The target is a DUF6325 family protein from Gordonia liuliyuniae.

Target sequence: MGFESLAGAGGLGPVEINVIMLGASRVSTVVFHALAEQLDAGVIRLLDAVVVTKAESGSVLVDEVDRTEFALAGTALAAPGLIGDDDVTDLLEHVPAGQAAAIVAFELVWARNLAAALNEDGSSVVAVERIPAHVVNAVAEMAAAE

Starting antibody Fv, with heavy and light chains each numbered sequentially: VH: QVQLQESGPGLVKPSETLSLTCTVSGGSISESDVDWGWIRQPPGKGLEWIGSIFELKYPFYNPSLKSRVTISVDTSKNQFSLKMNSMTAADTAVYYCARIRDYVDPEFPGVNNDYFDYWGQGTLVTVSS VL: QSALTQPPSVSGAPGQRVAISCTGSSALFSPGKKVHWYQQLPRTAPKLLIYGNDKRPSGVPDRFSGSQSGTSASLVITGLQPEDEADYFCQSTVNFFPVSVFGTGTKVTVL

Structure prediction before any mutation:
């Protein structure tokens, strides 16, 4: 991770990095509209984003989404470069050849006050587990069937 | 043949809200793989994209206009609409509605390349006291 | 504010070749990005002329051609005719949030 992109920042909430599998041919408008709504509401803050394609050969093609492109959309990246080249390779390990993915890093702004309170108290979060929504919903459906 | 026609007032007072409707004929507004947008052109000047609505319900707007623009769809009337609040003289323009398609390059499936394949005739909106 | 710049005007005599450039930041010319072109005849709505850099819709004559290289795209009109006198606009989109950007526009004058 290119953590030097966060240099001088204080009072940050937790950062989450998602690898979003795109459909066979297009960046998902539904997904990015939902993201834009959360950015507008101030619930998350967009730190960095890249779009990548794994060629049929298995080689990685970064679509060279120039990070300044986001300014044209009115959504500046707060930490461009946070997602480094080594991160892209590791994060794409499970992406099939011939597919595209978006890698998005965002700050969980809603959690800033909790993070600040933990720090003031001398407490810390030592472990975090995130269970994907589709897994949670699948388990909930199984439980209701009993 | 899909055709688009703008309708609405030609004159709007400063600070009031513009409301325009685009009626789609010769095809369905619910047609898959197309989307809908609004573009304007001040007299004697270039084209400015206002916003687009995707999959009938996911709008994106020009950042410079975003705070005062709303695009919506009424599928029962085969129409989509533009509302723009707080109009000023700088908003005097011909307003166009248009249909959107995406050009897909198989080598770069993650890249959007939207273009406007059919346009309405345009309607002049003048903002004046 | 446009991130795509075109010359304000170009001119040519009937039968000649004219070229219109469309230039901008690397953000609008990254791999896989395509430029589209529109023709606006006097007092009419714009009409799609070229999409996907170099594709012509049905009904557009083959004297119109497009290309893209580096941070520049080009529309070329060969065999210039009086009816080609119009305004021409390039257009591209950004990737994540589908924002469209039009070029500044070029008036073609036939002498």
């Amino acid at each position: 991770m290119g953590f030097e992109s966060l240099a001088g920042a204080g009072g940050l909430g937790p950062v989450e990095i998602n690898v979003i599998m795109l459909g066979a041919s297009r960046v998902s408008t539904v997904v990015f509209h939902a993201l834009a709504e959360q950015l507008d509401a101030g619930v998350i803050r967009l730190l960095d984003a890249v779009v990548v394609t794994k060629a049929e050969s298995g080689s990685v093609l970064v679509d060279e989404v120039d990070r300044t492109e986001f300014a044209l959309a009115g959504t500046a990246l707060a930490a461009p470069g946070l997602i480094g080249d080594d991160d892209v390779t590791d994060l794409l390990e499970h992406v099939p050849a011939g597919q595209a993915a978006a890698i998005v890093a965002f700050e969980l702004v809603w959690a800033r006050n909790l993070a600040a309170a933990l720090n003031e108290d001398g407490s810390s979060v030592v472990a975090v587990e995130r269970i994907p929504a589709h897994v949670v919903n699948a388990v909930a459906e199984m439980a209701a069937a009993e | 043949q899909v055709q688009l026609q703008e309708s609405g007032p030609g004159l709007v007072k400063p600070s009031e809200t513009l409301s325009l409707t685009c009626t789609v004929s010769g095809g369905s507004i619910s047609e898959s793989d197309v989307d809908w947008g609004w573009i304007r052109q001040p007299p004697g000047k270039g084209l400015e994209w206002i916003g687009s609505i995707f999959e009938l319900k996911y709008p994106f707007y020009n950042p410079s206009l975003k705070s005062r623009v709303t695009i919506s769809v009424d599928t029962s009337k085969n129409q989509f609409s533009l509302k723009m609040n707080s109009m000023t003289a700088a908003d005097t323009a011909v307003y166009y509605c248009a249909r959107i398609r995406d050009y897909v390059d198989p080598e770069f499936p993650g890249v959007n390349n939207d273009y406007f394949d059919y346009w309405g005739q345009g309607t002049l909106v003048t903002v004046s006291s | 504010q446009s991130a795509l710049t075109q010359p304000p005007s170009v001119s040519g005599a009937p039968g000649q070749r004219v070229a219109i450039s469309c230039t901008g930041s690397s953000a609008l010319f990254s791999p896989g990005k395509k430029v589209h072109w529109y023709q606006q005849l006097p007092r009419t709505a714009p009409k799609l002329l070229i999409y996907g850099n170099d594709k012509r819709p049905s009904g557009v004559p083959d004297r119109f051609s497009g290309s893209q290289s580096g941070t520049s795209a080009s529309l070329v009109i060969t065999g210039l005719q009086p009816e080609d006198e119009a305004d021409y606009f390039c257009q591209s989109t950004v990737n994540f949030f589908p924002v469209s950007v039009f070029g500044t526009g070029t008036k073609v004058t036939v002498l």

All structures and binding effects here are computed predictions, not experimental findings.

## Heavy F54D + light L28N + light F96W

Heavy Phe54 touches the target's Thr29, light Leu28 its Leu72, and light Phe96 a greasy patch including its Phe32, Val51 and Phe70. Do these swaps reduce predicted affinity?

Yes, sharply, and no reliable pose emerges. Polar replacements may spoil the packing, or tryptophan may be too big, but this mutant can't separate the two.

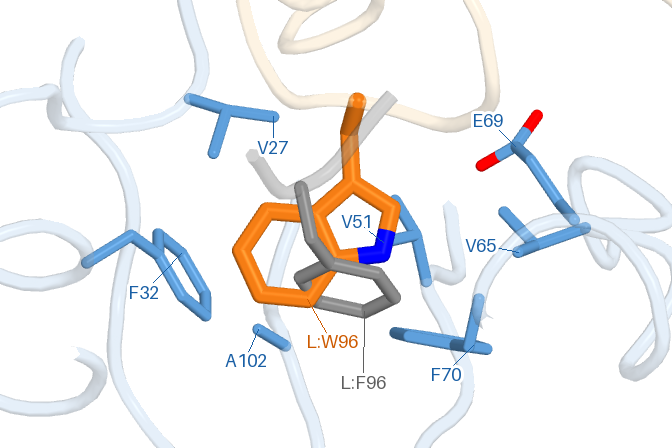
Light F96W laid onto the earlier pose near target Phe32, Val51 and Phe70, with old side chains gray, new ones orange and target residues blue. The close-ups each come from a single predicted structure, whose polar contacts are dashed; the text counts only contacts that most of the models share.

## Light P98F

Light Pro98, in CDR-L3, has no consistent target contact. How is predicted binding affected by phenylalanine?

Positively. The ring lies against the target's Arg26, Val27 and Thr29, probably filling space that proline left empty. Heavy Glu55 also gains a hydrogen bond to that threonine. This mutant becomes the baseline.

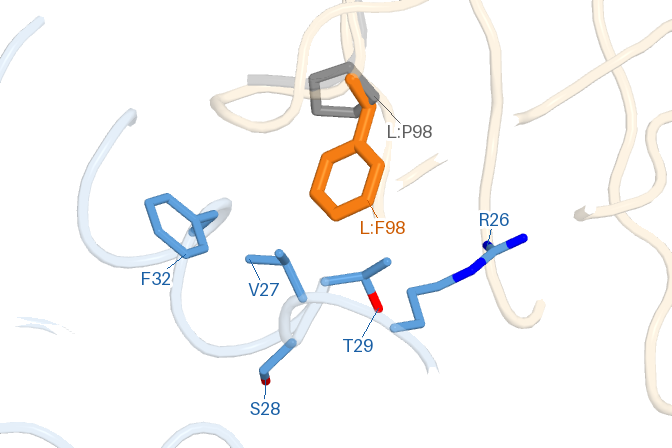
Light P98F beside target Arg26, Val27 and Thr29.

## Heavy E55D + heavy F108I + light P31Y

Heavy Glu55 hydrogen-bonds to the target's Thr29, heavy Phe108 touches its Leu61, and light Pro31 its Glu64. Gain, loss or no change in predicted binding?

Essentially no change. Heavy Asp55 keeps the bond, heavy Ile108 loses steady contact, and light Tyr31 reaches the target's Leu61 and Val62. These effects may cancel, and the baseline stays.

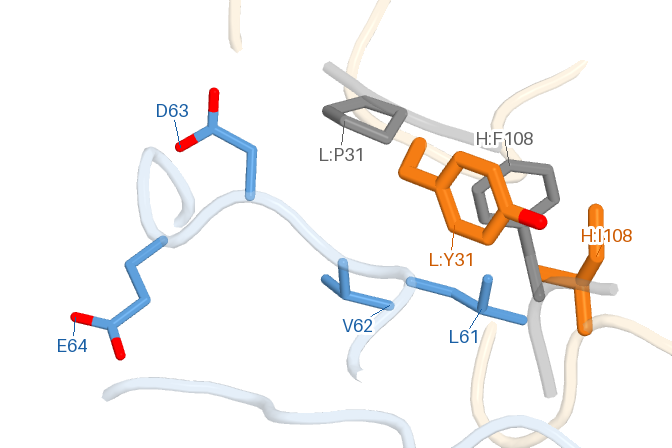
Light P31Y and heavy F108I near target Leu61, Val62 and Glu64.

## Heavy Y58R

Heavy Tyr58, in CDR-H2, rests on the target's helix at Thr29, Val30 and His33. Does arginine reduce predicted affinity?

Yes, it does. Arginine reaches the same residues, but a flexible, charged chain probably covers them less well than a flat ring.

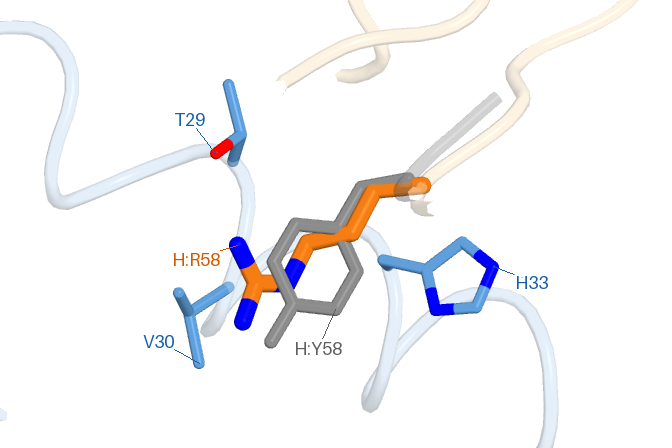
Heavy Y58R against target Thr29, Val30 and His33.

## Heavy F54N + heavy Y58N + heavy F60N

Together, these heavy-chain rings cover the target's Arg26, Thr29, Val30, Phe32 and His33. How does modelled binding respond to asparagine at all three?

Very badly, with no dependable pose. Small polar amides probably can't replace so much aromatic surface, though no single swap can be blamed.

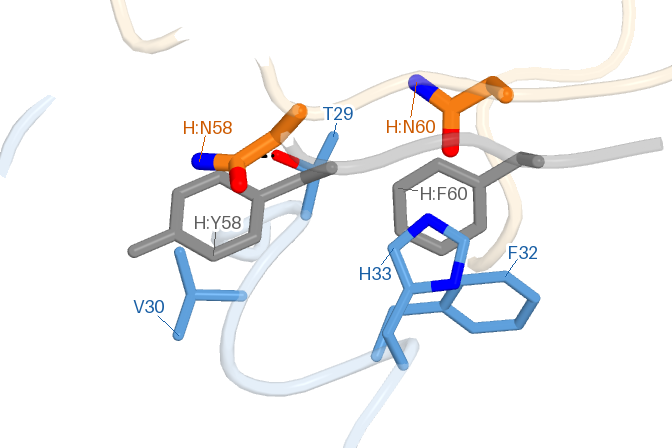
Heavy Y58N and F60N with target Thr29, Val30, Phe32 and His33.

## Light F98S

Light Phe98 sits against the target's Arg26, Val27 and Thr29. Is serine a predicted gain, a loss or neither?

A loss. Serine makes no lasting contact, and heavy Asp35 loses its salt bridge to the target's Arg26. The ring may help hold neighboring contacts in place.

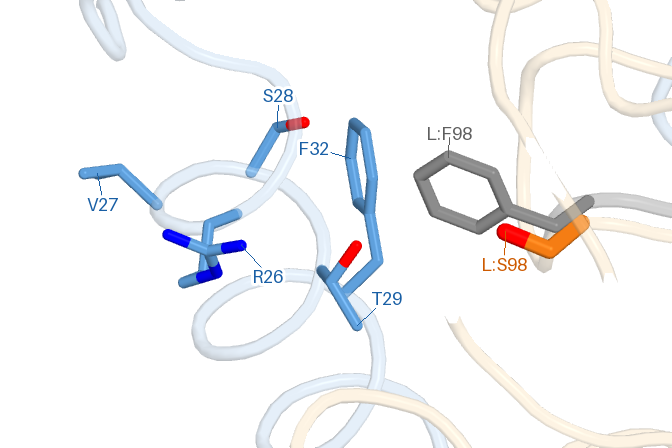
Light F98S beside target Arg26, Val27 and Thr29.

## Heavy P59L + heavy D102M + heavy E107L

Heavy Pro59 touches the target's His33, heavy Asp102 forms a salt bridge with its Arg26, and heavy Glu107 hydrogen-bonds to its Ser57. Do these swaps lower computed affinity?

Yes, they lower it. Both leucines only graze the target, and methionine shifts to its Ser25. Polar bonds and proline's rigidity are traded for little packing, and which loss matters is unclear.

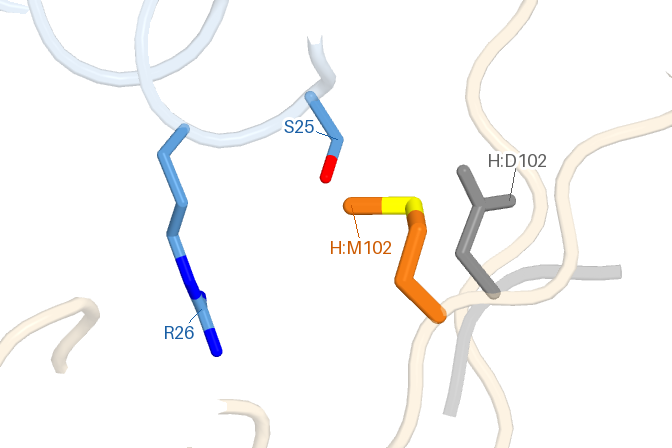
Heavy D102M near target Ser25 and Arg26.

## Light N95L

Light Asn95 touches the target's Glu69 and makes a backbone hydrogen bond to it. How is predicted binding affected by leucine?

Negatively. Leucine keeps that bond and reaches the target's Val51, but light Phe96 loses its own backbone bond to target Glu69, and the heavy Asp35 salt bridge goes too. A greasy side chain here may unsettle the loop.

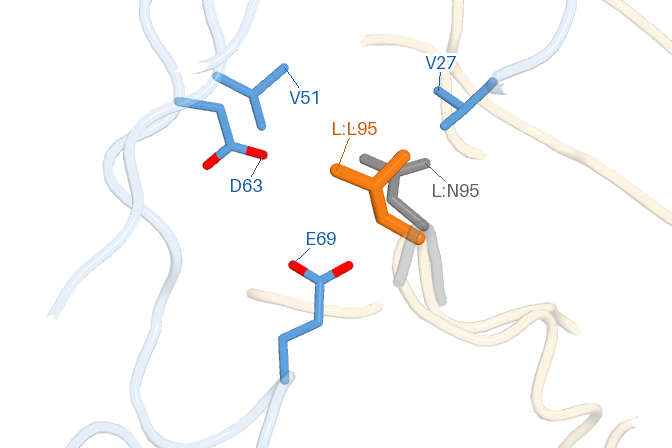
Light N95L near target Val51 and Glu69.

## Light F98M

Methionine keeps light position 98 hydrophobic, replacing the ring that meets the target's Arg26, Val27 and Thr29. Gain, loss or no change in the model?

Loss. Methionine touches the target's Thr29 and Phe32 but misses its Arg26 and Val27. Phenylalanine now outranks proline, serine and methionine, suggesting that a broad, rigid shape matters.

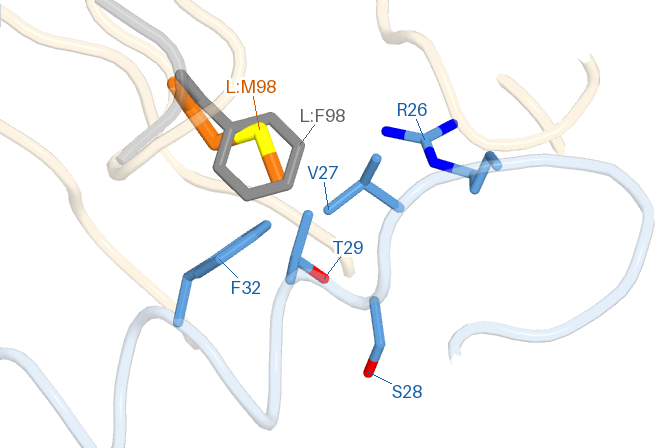
Light F98M among target Arg26, Val27, Thr29 and Phe32.

## Heavy P109F

Heavy Pro109, in CDR-H3, contacts the target's Ala24, Lys54, Gly98 and Gln99. Does phenylalanine reduce predicted affinity?

No, it leaves it about the same. Of those contacts only the alanine remains, while light Phe97 and Phe98 find new ones that may compensate. The baseline keeps proline.

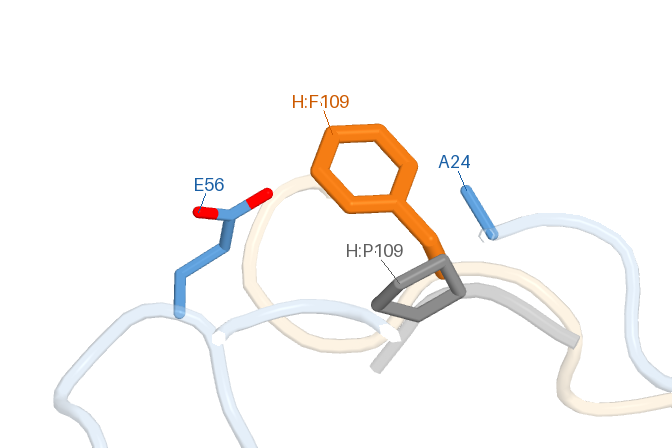
Heavy P109F near target Ala24 and Glu56, with the old binder laid onto the new pose.

## Heavy D102A

Heavy Asp102 pairs with the positive charge of the target's Arg26. How is modelled binding affected by alanine?

It isn't, really. Alanine still touches the arginine, and the salt bridge seems dispensable, perhaps because heavy Asp35 and Asp114 also serve that charge. The swap isn't kept.

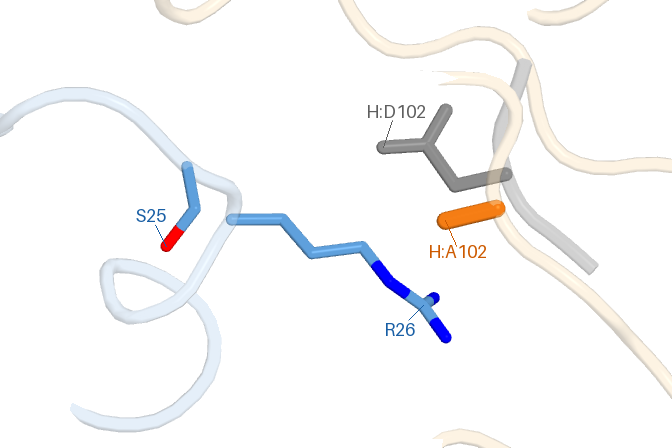
Heavy D102A beside target Ser25 and Arg26.

## Light V94T

Light Val94 leans on the target's Glu69 and Leu72. Gain, loss or no change in predicted binding from threonine?

Gain. Threonine keeps both contacts, and its hydroxyl may suit the glutamate's polar surroundings. Elsewhere, heavy Pro109 gains a backbone-to-backbone hydrogen bond with the target's Arg26, though the local contacts don't explain why. This is the new baseline.

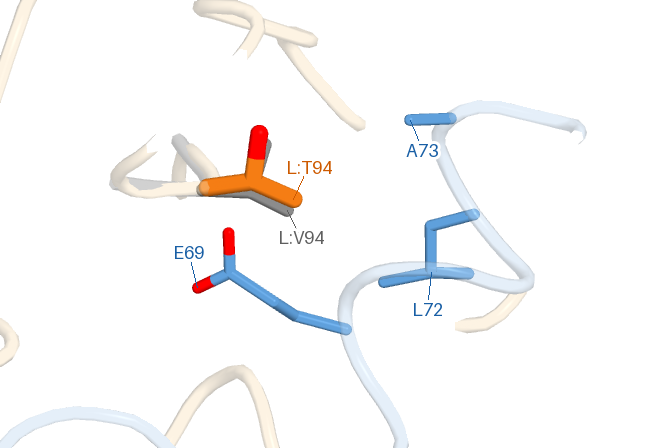
Light V94T beside target Glu69 and Leu72.

## Light S30I

Light Ser30, in CDR-L1, hydrogen-bonds to the backbone of the target's Glu64. Does isoleucine weaken predicted binding?

Yes, it weakens it. Isoleucine has no hydroxyl to make the bond and only brushes the target's Asp63 and Glu64, likely poor company for a greasy side chain. Heavy Pro109 and Asn112 also lose their bonds to target Arg26.

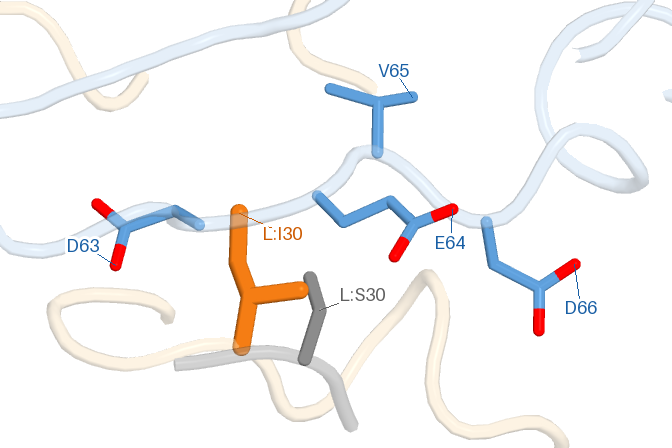
Light S30I near target Asp63 and Glu64.

## Heavy P59Y

Heavy Pro59 rests against the target's His33. What does tyrosine do to computed binding?

It hurts. Tyrosine still touches the histidine, but heavy Asn112 and light Phe98 lose packing against the target's Arg26. Proline may help shape CDR-H2, which would also fit the earlier mutant carrying leucine here.

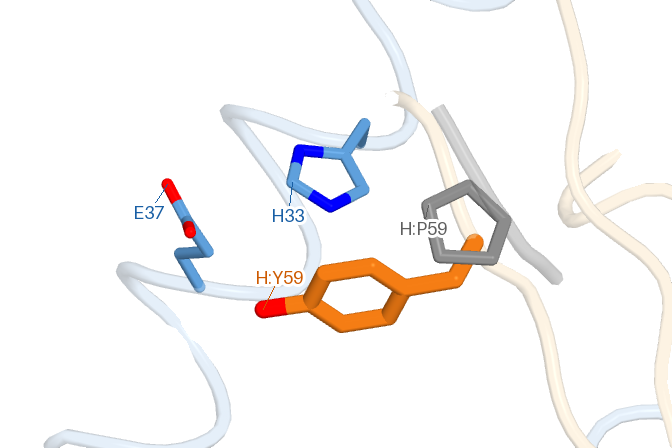
Heavy P59Y near target His33 and Glu37.

## Heavy D102Q + heavy F108Y + heavy V111T

Heavy Asp102 makes its salt bridge with the target's Arg26, while heavy Phe108 and Val111 touch its Glu64. Is the prediction a gain, a loss or no change?

A gain. Glutamine stays against the arginine, tyrosine spans the target's Val62 and Glu64, and threonine skims its Arg26 and Glu64. Neutral polar groups may suit this charged surface, but the credit belongs to the set. All three swaps enter the baseline.

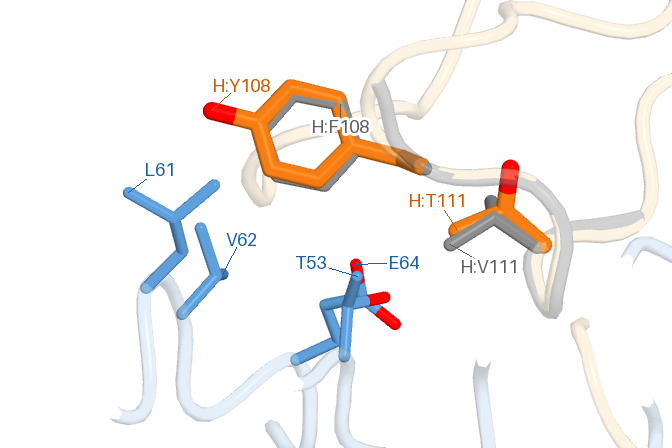
Heavy F108Y and V111T near target Val62 and Glu64.

## Heavy G110I + heavy N112Q + light T94V

Heavy Gly110 lies in light contact with target residues including Leu22, Val27 and Ala100. Heavy Asn112 hydrogen-bonds to the target's Arg26, and light Thr94 touches its Glu69 and Leu72. Do these swaps reduce predicted affinity?

Yes, greatly. Isoleucine adds packing, but heavy Gln112 and Pro109 no longer hydrogen-bond to the arginine. CDR-H3 may need glycine's small size and flexibility, although this mutant also undoes the helpful light V94T, so the blame is uncertain.

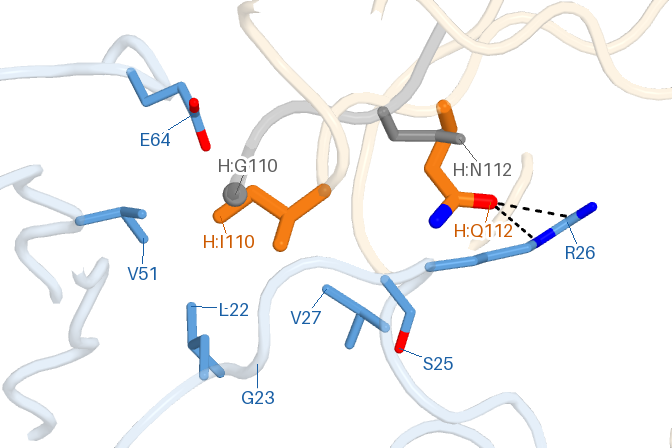
Heavy G110I and N112Q near target Leu22, Arg26 and Val27.

## What this target wants

The best design carries light V94T + P98F and heavy D102Q + F108Y + V111T. It is predicted to bind far better than the start, with moderate confidence in the modelled interface.

Its sequence: VH: QVQLQESGPGLVKPSETLSLTCTVSGGSISESDVDWGWIRQPPGKGLEWIGSIFELKYPFYNPSLKSRVTISVDTSKNQFSLKMNSMTAADTAVYYCARIRQYVDPEYPGTNNDYFDYWGQGTLVTVSS VL: QSALTQPPSVSGAPGQRVAISCTGSSALFSPGKKVHWYQQLPRTAPKLLIYGNDKRPSGVPDRFSGSQSGTSASLVITGLQPEDEADYFCQSTTNFFFVSVFGTGTKVTVL

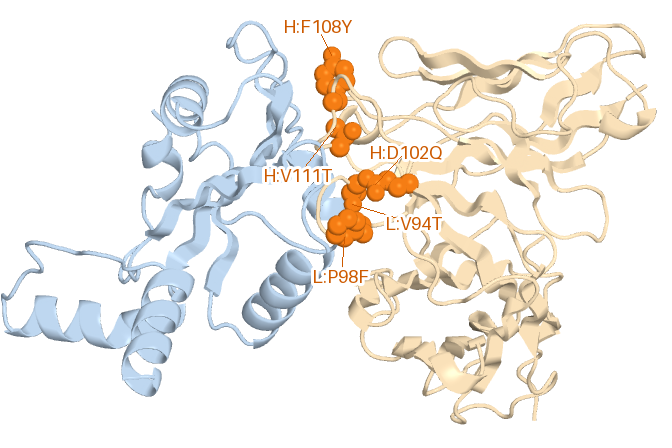
The final complex, with the target pale blue, the binder pale orange and side chains that differ from the start as orange spheres.

The predictions favor an aromatic core. Light Phe96 and Phe97 cover the hydrophobic patch around the target's Phe32 and Phe70, though neither was swapped alone. Light Phe98 reaches target Arg26, Val27 and Thr29, while heavy Phe54, Tyr58 and Phe60 line the target's helix from Thr29 to His33.

Around that core, they favor polar side chains: light Ser30, Thr94 and Asn95 along the target's acidic stretch from Glu64 to Glu69 and, as a set, heavy Gln102, Tyr108 and Thr111. Heavy Asp35, Asn112 and Asp114 engage the target's Arg26, so heavy position 102 needs no charge.

The models argue against stripping the core's rings, putting greasy residues at light 30 or 95, replacing heavy Pro59 and, more tentatively, enlarging heavy Gly110.